The target is a RimJ/RimL family protein N-acetyltransferase from Bacillota: MAYEVRRAVKDDAKALANIIVESWRSAYSKIIPEDEIIRFLDKDRRQKQFEKFIEDGEIVLIGIHDGVPCGLVFANKGNDEQLEDCGSIYSMYLLKEYWGKGLATQLMDSVIKILKDEGCKQVSLWVYEANVRARRFYEKCGFGFDGTKKYSHFSNKPVELRYKRQI

The starting design is a helical minibinder of 69 residues: MSRKLKRVVEILLDQGLEELAEAAVAAFDFYGLDEDDSEDGIEEVLEDVYDDYLMFYDFLMRKARKKRR

Predicted complex (target, then binder):
């Protein structure tokens, strides 16, 4: 499949909101309580957030197939007091029909190139321990669990693992 | 700090929700709401801050902690 992957502009924010809302239940339905997932189904709220991220110059990429927006990644180069050369990937979402078809790899390769060009020497992300599919994908992309865990703030306190990669 | 943000922070701290109060400060700054002194819509703002906290915790808390430098 051929995908266009590019930096999002403000006019993409509605499509980005649609991607994140439609993919959220299928990604986290067995990890996060359903009554808490419902909070994230507000497309107007998601659109306003992505408009602001884009306006502020955060790294937001959009993946497109045959003119249809189908995936996103949200990142920045980070400014952690302890990891000044470490970028952060905050979100990666694909519509379910695009899982396992090369879109996630292309999004990842694109965001890593941007982070490297901005001077990052490494990149980190958090992934739910129970999200085995995502963990396997990140390991294939060269990320490894660095031994750091935290509890998510959802009511059932799911465990998140920090994964890091040199770039 | 605006009256609305002070009220939101007071409510959250009264409930023992210290990290959420930090997130509220960061969210107001992020959305440019520092000049909103109205008392209207406090419950809506609390819902919005909680949503931001759950959805973008790592991004939002990095913004909050950067300002403490």
């Amino acid at each position: 499949m051929a995908y266009e992957v590019r930096r999002a502009v403000k006019d993409d924010a509605k499509a980005l909101a649609n991607i994140i809302v439609e993919s959220w239940r299928s990604a986290y339905s067995k990890i996060i309580p359903e009554d808490e997932i419902i909070r994230f189904l507000d497309k107007d709220r998601r659109q306003k957030q992505f408009e602001k991220f884009i306006e502020d110059g955060e790294i937001v990429l959009i993946g497109i197939h045959d003119g249809v927006p189908c995936g996103l990644v949200f990142a920045n180069k980070g400014n952690d007091e302890q990891l000044e050369d470490c970028g952060s990937i905050y979100s990666m979402y694909l519509l379910k029909e695009y899982w396992g078809k090369g879109l996630a790899t292309q999004l990842m390769d694109s965001v890593i190139k941007i982070l490297k060009d901005e001077g990052c020497k490494q990149v980190s992300l958090w992934v739910y321990e129970a999200n085995v599919r995502a963990r396997r994908f990140y390991e294939k992309c060269g990320f490894g669990f660095d031994g750091t865990k935290k509890y998510s703030h959802f009511s059932n306190k799911p465990v998140e693992l920090r994964y890091k990669r040199q770039i | 700090m605006s009256r609305k943000l002070k009220r939101v922070v007071e409510i959250l701290l009264d409930q023992g929700l210290e990290e959420l109060a930090e997130a509220a400060v960061a969210a107001f700054d992020f959305y440019g709401l520092d000049e909103d002194d109205s008392e209207d819509g406090i419950e809506e703002v609390l819902e919005d801050v909680y949503d931001d906290y759950l959805m973008f915790y790592d991004f939002l808390m990095r913004k909050a902690r950067k300002k403490r430098r």

The site on the target includes a largely basic helical stretch, with Arg39, Arg45, Arg46, Gln49 and Lys52, and the aromatic residues Trp24, Phe40 and Phe53. Strands contribute Phe74, Tyr90 and Lys150, while loops supply Glu58, Asp80, Glu81, His153 and Phe154. Every structure and binding effect described here is computed, not measured. All mutations are in the binder, and each variant is compared with the parent sequence, the best design up to that point.

The first variant puts lysine in place of Leu54 and glutamine in place of Phe59, both in helix 3, and ranks lower. Neither it nor the starting design can be placed reliably on the target, so contacts cannot explain the cost of making these hydrophobic positions polar. Both mutations are dropped.

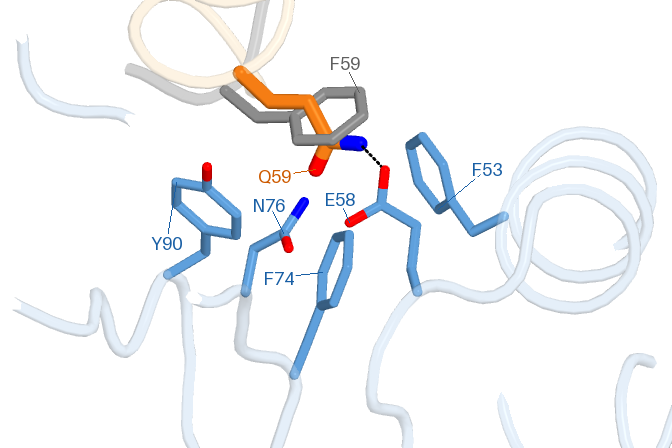
Glutamine in place of Phe59, with the old side chain gray, the new one orange, and target residues including Phe53, Phe74 and Tyr90 blue. Each close-up shows one of several predicted models, with close polar atoms joined by dashes; some don't hold up in repeat predictions, and the text doesn't count them.

Tyrosine in place of Phe30 in helix 2, with phenylalanine in place of Met55 in helix 3, is predicted to improve binding. A well-defined complex now emerges. Tyr30 lies against target Lys52 and Phe53 and hydrogen-bonds to Asp56, while Phe55 settles among target Trp24, Arg39, Phe40 and Phe154. A ring plausibly suits that aromatic pocket, although the two effects cannot be separated. Both mutations enter the parent sequence.

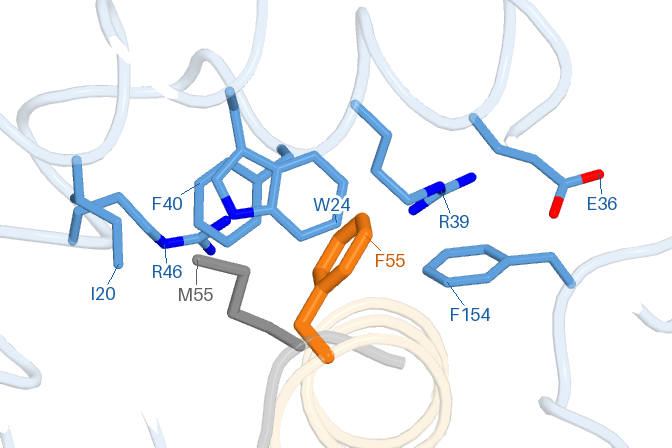
Phenylalanine in place of Met55, with target Trp24, Arg39, Phe40 and Phe154.

With valine in place of Ala23 in helix 2 and histidine in place of Phe56 in helix 3, the design ranks higher, and both are kept. Position 23 has no lasting contact with the target either way. His56 preserves the packing against target Gln49 and Phe53 and adds a hydrogen bond to Gln49, as binder Asp52 loses its own. Either mutation could account for the gain.

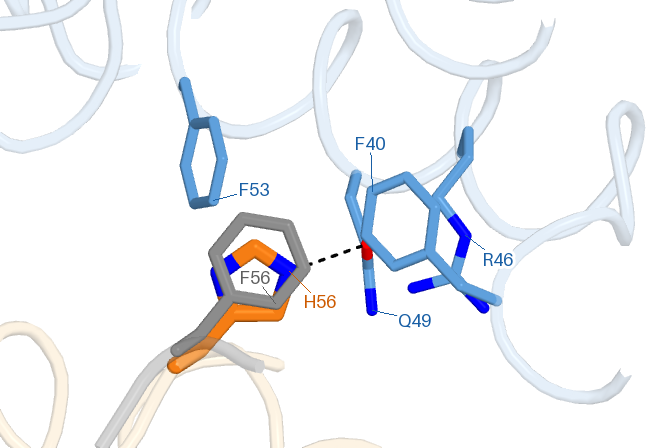
Histidine in place of Phe56, near target Gln49 and Phe53.

Phenylalanine in place of Tyr30, a return to the starting residue, outperforms in silico and is carried forward. The hydrogen bond to target Asp56 disappears, but the ring still rests on target Lys52, Phe53 and Asp56, and the backbone hydrogen bond to Lys52 holds. Binder Lys63 now forms a salt bridge with that aspartate. The hydroxyl appears unnecessary, which hints that Phe55 drove the earlier gain.

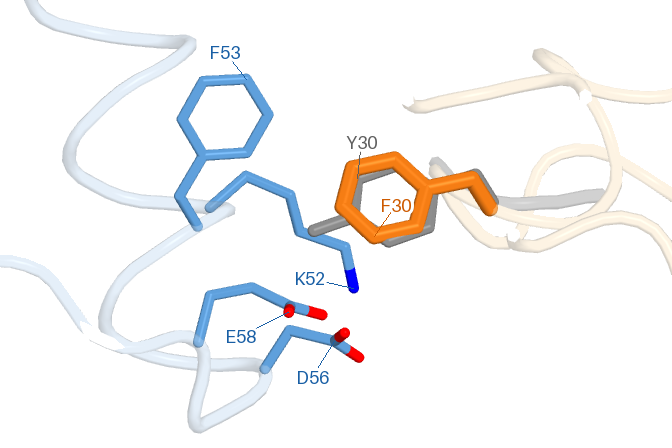
Phenylalanine in place of Tyr30, beside target Lys52, Phe53 and Asp56.

Phenylalanine in place of Tyr31, the next residue in helix 2, underperforms in silico. Tyrosine touches target Lys52, whereas phenylalanine also reaches Gln49 and Phe53. This broader packing does not explain the decline, and tyrosine stays.

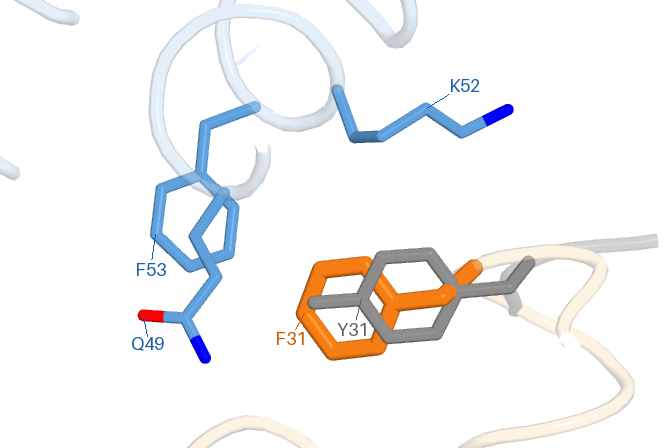
Phenylalanine in place of Tyr31, with target Gln49, Lys52 and Phe53.

With methionine in place of Phe55 and asparagine in place of His56, predicted binding is essentially unchanged. Methionine keeps contact with target Trp24 and Phe40 but not Arg39 or Phe154. Asparagine retains the hydrogen bond to target Gln49 without histidine's packing. This combination seems to tolerate a sparser fit, but the parent sequence stands.

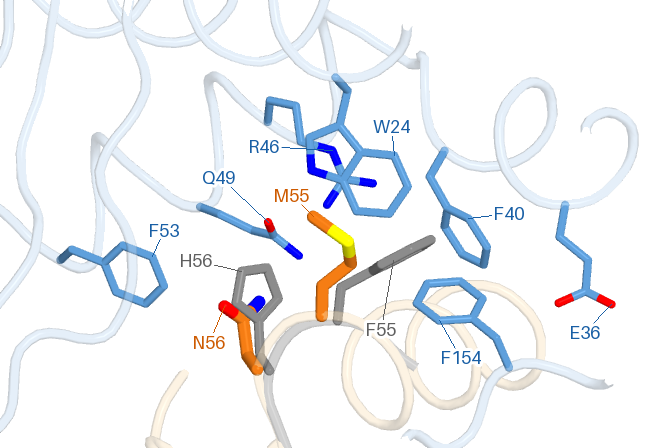
Methionine in place of Phe55 and asparagine in place of His56, near target Trp24, Phe40 and Gln49.

Aspartate in place of Glu47 in helix 3, again with methionine in place of Phe55, is expected to hurt binding severely. The shorter acid loses the salt bridge to target Arg39, while methionine sits against target Ile20, Trp24, Phe40 and Arg46. Since methionine is tolerated in the previous variant, suspicion falls on position 47, though it is not tested alone. Neither mutation is kept.

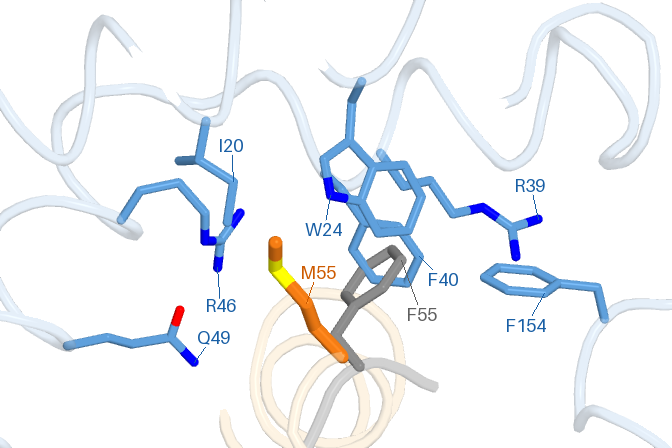
Methionine in place of Phe55, among target Ile20, Trp24, Phe40 and Arg46.

A variant with glutamate in place of Asp51 and glutamine in place of Lys63, both in helix 3, ranks far lower and is discarded. Glu51 still pairs with target Arg45 and Arg46 but lacks the hydrogen bond to Gln49. Neutral Gln63 gives up salt bridges to target Asp56 and Glu58 and only grazes the surface. The longer acid, the missing positive charge or both may be responsible.

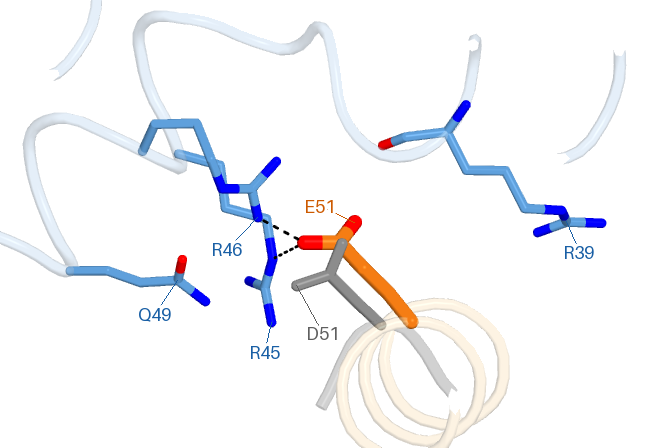
Glutamate in place of Asp51, with target Arg45, Arg46 and Gln49.

Isoleucine in place of Phe55, together with threonine in place of Tyr57 in helix 3, is predicted to impair binding greatly. Isoleucine meets target Trp24, Phe40 and Arg46 but misses Arg39 and Phe154, and threonine hardly reaches target His153, where tyrosine rests. Salt bridges from binder Glu47 and Asp51 also break or shift. Smaller, branched side chains may fill these spaces poorly, and both rings remain.

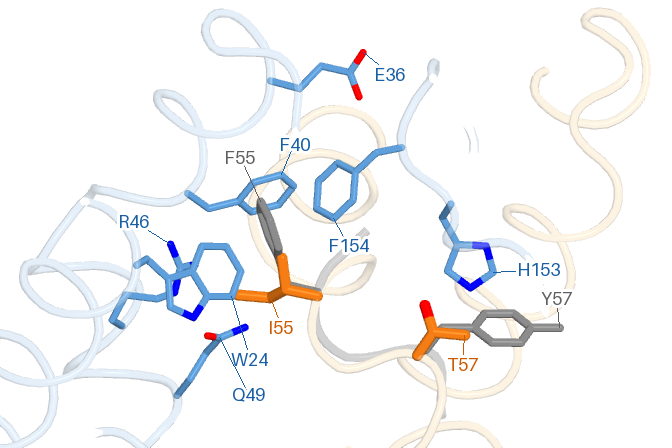
Isoleucine in place of Phe55 and threonine in place of Tyr57, near target Trp24, Phe40 and His153.

With isoleucine in place of Phe30, predicted binding is reduced. The position loses its hold on target Lys52, Phe53 and Asp56, including the backbone hydrogen bond. Both phenylalanine and tyrosine engage this patch, suggesting that it needs the reach and flat face of a ring. Phe30 is retained.

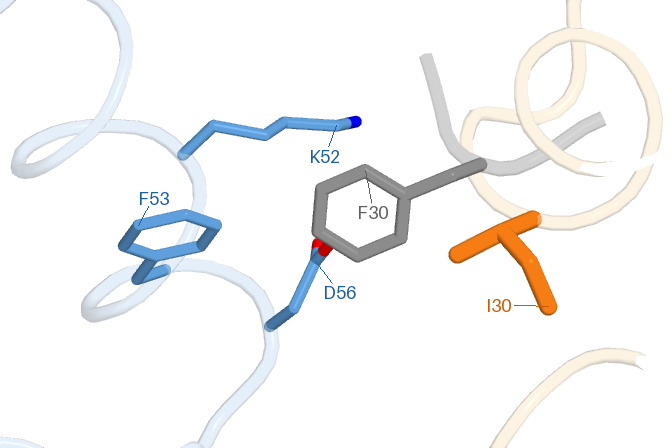
Isoleucine in place of Phe30, beside target Lys52, Phe53 and Asp56.

Methionine in place of His56 ranks about level with the parent sequence and is not adopted. It covers target Gln49 and Phe53 without histidine's hydrogen bond. Binder Tyr31 gains hydrogen bonds to target Arg45 and Gln49, which may compensate.

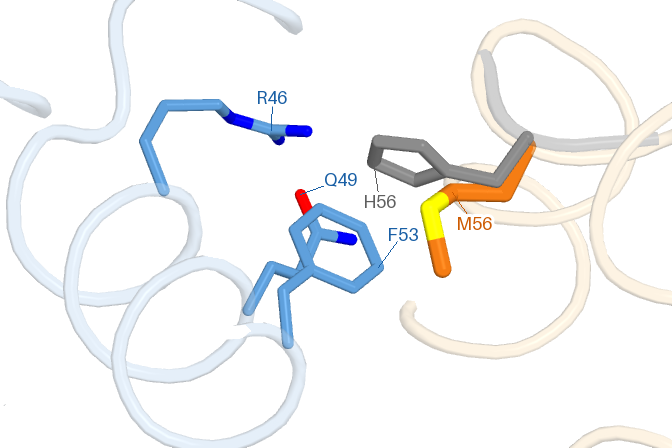
Methionine in place of His56, with target Arg46, Gln49 and Phe53.

Isoleucine in place of Phe59 underperforms by a wide margin in silico. It still contacts target Phe53, Phe74 and Tyr90, losing only Glu58. So modest a change hardly accounts for the result, but the larger ring probably fits this aromatic cluster more closely. The parent sequence keeps phenylalanine.

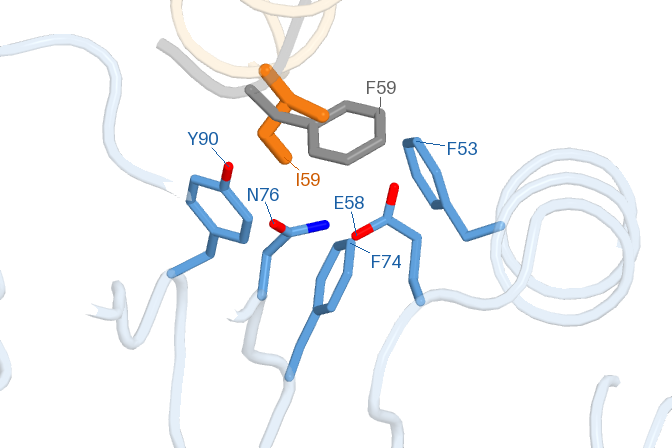
Isoleucine in place of Phe59, among target Phe53, Glu58, Phe74 and Tyr90.

Tyrosine in place of Asp58 in helix 3 ranks far lower and is set aside. Aspartate lies against target Tyr90 and forms a salt bridge with Lys150, whereas tyrosine merely leans on that lysine. Added bulk appears to be a poor substitute for the charge pair.

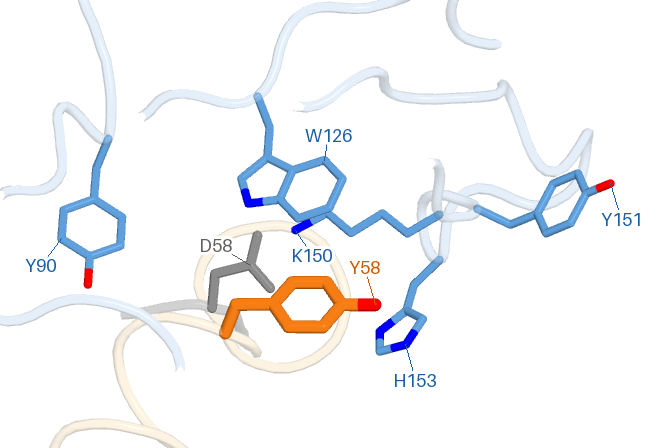
Tyrosine in place of Asp58, near target Tyr90, Trp126 and Lys150.

Proline in place of Asp58 is expected to hurt binding badly, and aspartate stays. The complex can no longer be modelled with confidence. Proline cannot pair with target Lys150 and, lacking a backbone amide hydrogen, probably also distorts the main interface helix.

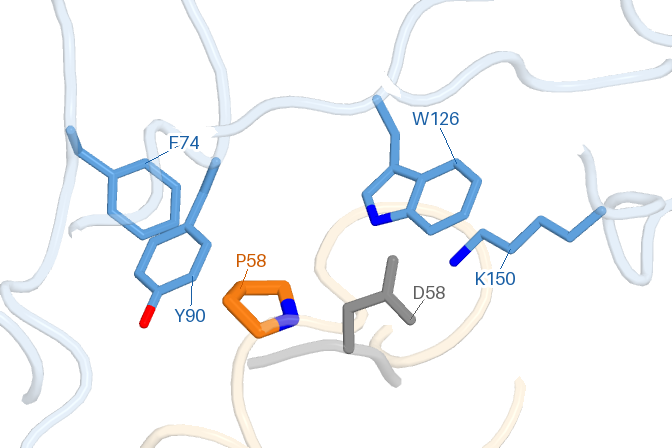
Proline in place of Asp58, with target Tyr90, Trp126 and Lys150.

With glycine in place of Tyr31 and leucine in place of Tyr53 in helix 3, predicted binding is sharply reduced. In the parent sequence these tyrosines rest on target Lys52 and His153 respectively, and Tyr53 adds a backbone hydrogen bond. The variant has no dependable binding mode and is dropped. Lost ring contacts and glycine's tendency to loosen helices could both contribute.

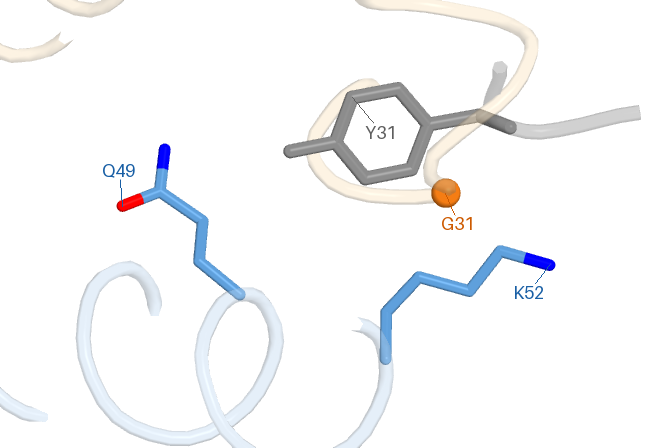
Glycine in place of Tyr31, beside target Gln49 and Lys52.

Leucine in place of Asp52 in helix 3 is expected to help binding and joins the parent sequence. Both residues only brush target Gln49, so direct contacts offer no explanation. Binder Tyr31 trades its packing on target Lys52 for a hydrogen bond to Gln49. Leucine may act indirectly, favoring the helix and easing repulsion in a very acidic stretch of the binder.

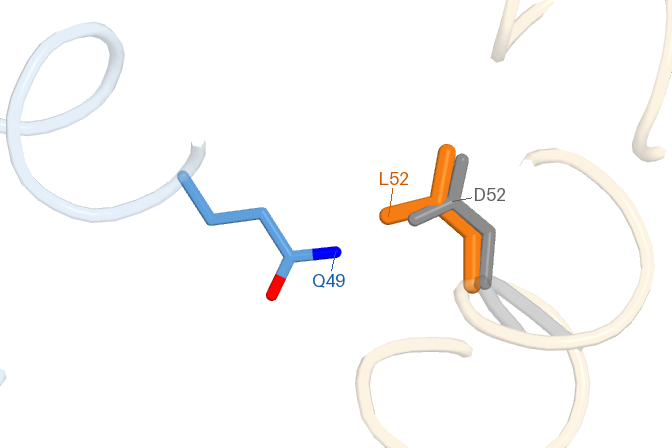
Leucine in place of Asp52, near target Gln49.

Asparagine in place of both His56 and Arg62, in helix 3, leaves predicted binding about the same. Asn56 keeps the hydrogen bond to target Gln49 but leaves Phe53. Position 62 exchanges a salt bridge to target Asp80 and a hydrogen bond to Ser88 for hydrogen bonds to the Asp80 backbone and Tyr90. It also stops holding a positive charge near target Arg162. Gains and losses may cancel, and neither mutation is adopted.

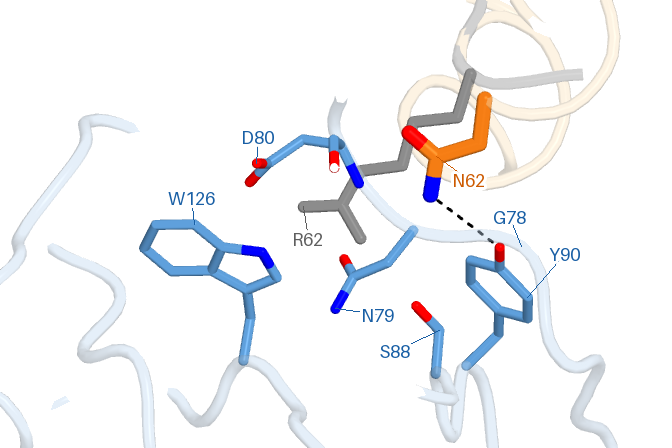
Asparagine in place of Arg62, with target Asn79, Asp80, Ser88 and Tyr90.

Glutamate in place of Asp48 in helix 3 performs much like the parent sequence in silico. Either acid pairs with target Arg45, and glutamate's extra hydrogen bond to target Gln49 brings no evident benefit. Length seems to matter little here, and Asp48 remains.

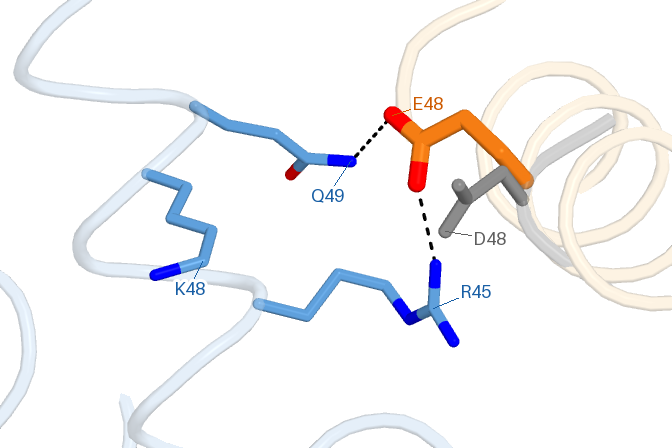
Glutamate in place of Asp48, beside target Arg45, Lys48 and Gln49.

Aspartate in place of Leu54 is predicted to impair binding and is not kept. Packing against target His153 and Phe154 gives way to a salt bridge with target Arg39, which loses its contacts with binder Glu47 and Tyr50. The new acid seems to divert an already engaged arginine at the price of hydrophobic contact.

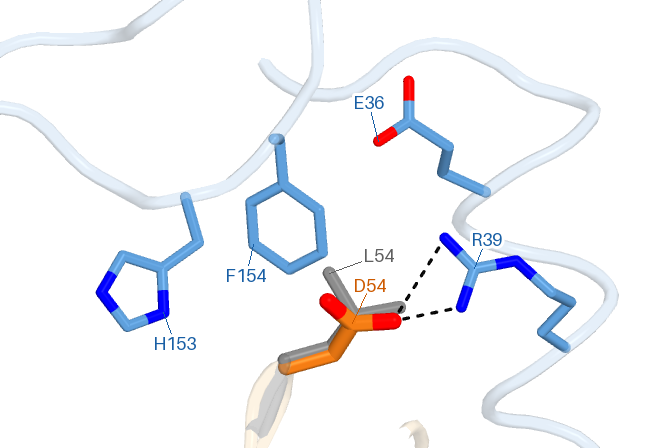
Aspartate in place of Leu54, with target Arg39, His153 and Phe154.

The best design overall ranks far higher than the start and has a confidently predicted interface. It carries valine in place of Ala23, leucine in place of Asp52, phenylalanine in place of Met55 and histidine in place of Phe56: MSRKLKRVVEILLDQGLEELAEVAVAAFDFYGLDEDDSEDGIEEVLEDVYDLYLFHYDFLMRKARKKRR

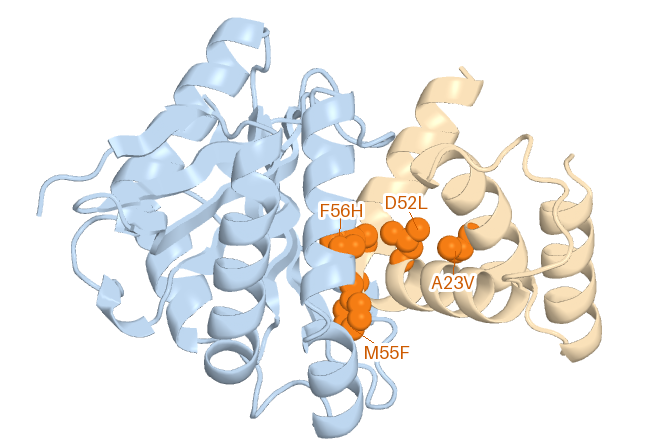
The final complex, with the target pale blue, the binder pale orange and side chains that differ from the start as orange spheres.

The predictions favor a binder whose helix 3 presents large hydrophobic side chains to the target's aromatic patches. Binder Phe55 sits by target Trp24 and Phe40, and binder Phe59 by target Phe53, Phe74 and Tyr90. Binder Tyr53, Leu54 and Tyr57 cover the target's His153 loop, while helix 2 does best with phenylalanine at 30 and tyrosine at 31. Complementary charges surround this core: acids at binder positions 47, 48 and 51 face target Arg39, Arg45 and Arg46, binder Asp58 meets target Lys150, and binder Lys63 and Arg65 pair with target Glu58 and Glu81.

In the binder, leucine is preferred to aspartate at 52, and positions 48, 56 and 62 tolerate the alternatives tried against their final residues. The predictions argue against isoleucine at 30 or 59, a charge at 54, and tyrosine or proline at 58. On the less certain evidence of paired mutations, they also discourage changing the length of the acids at 47 and 51, removing the charge at 63, or putting small or branched residues in place of the rings at 31, 53, 55 and 57.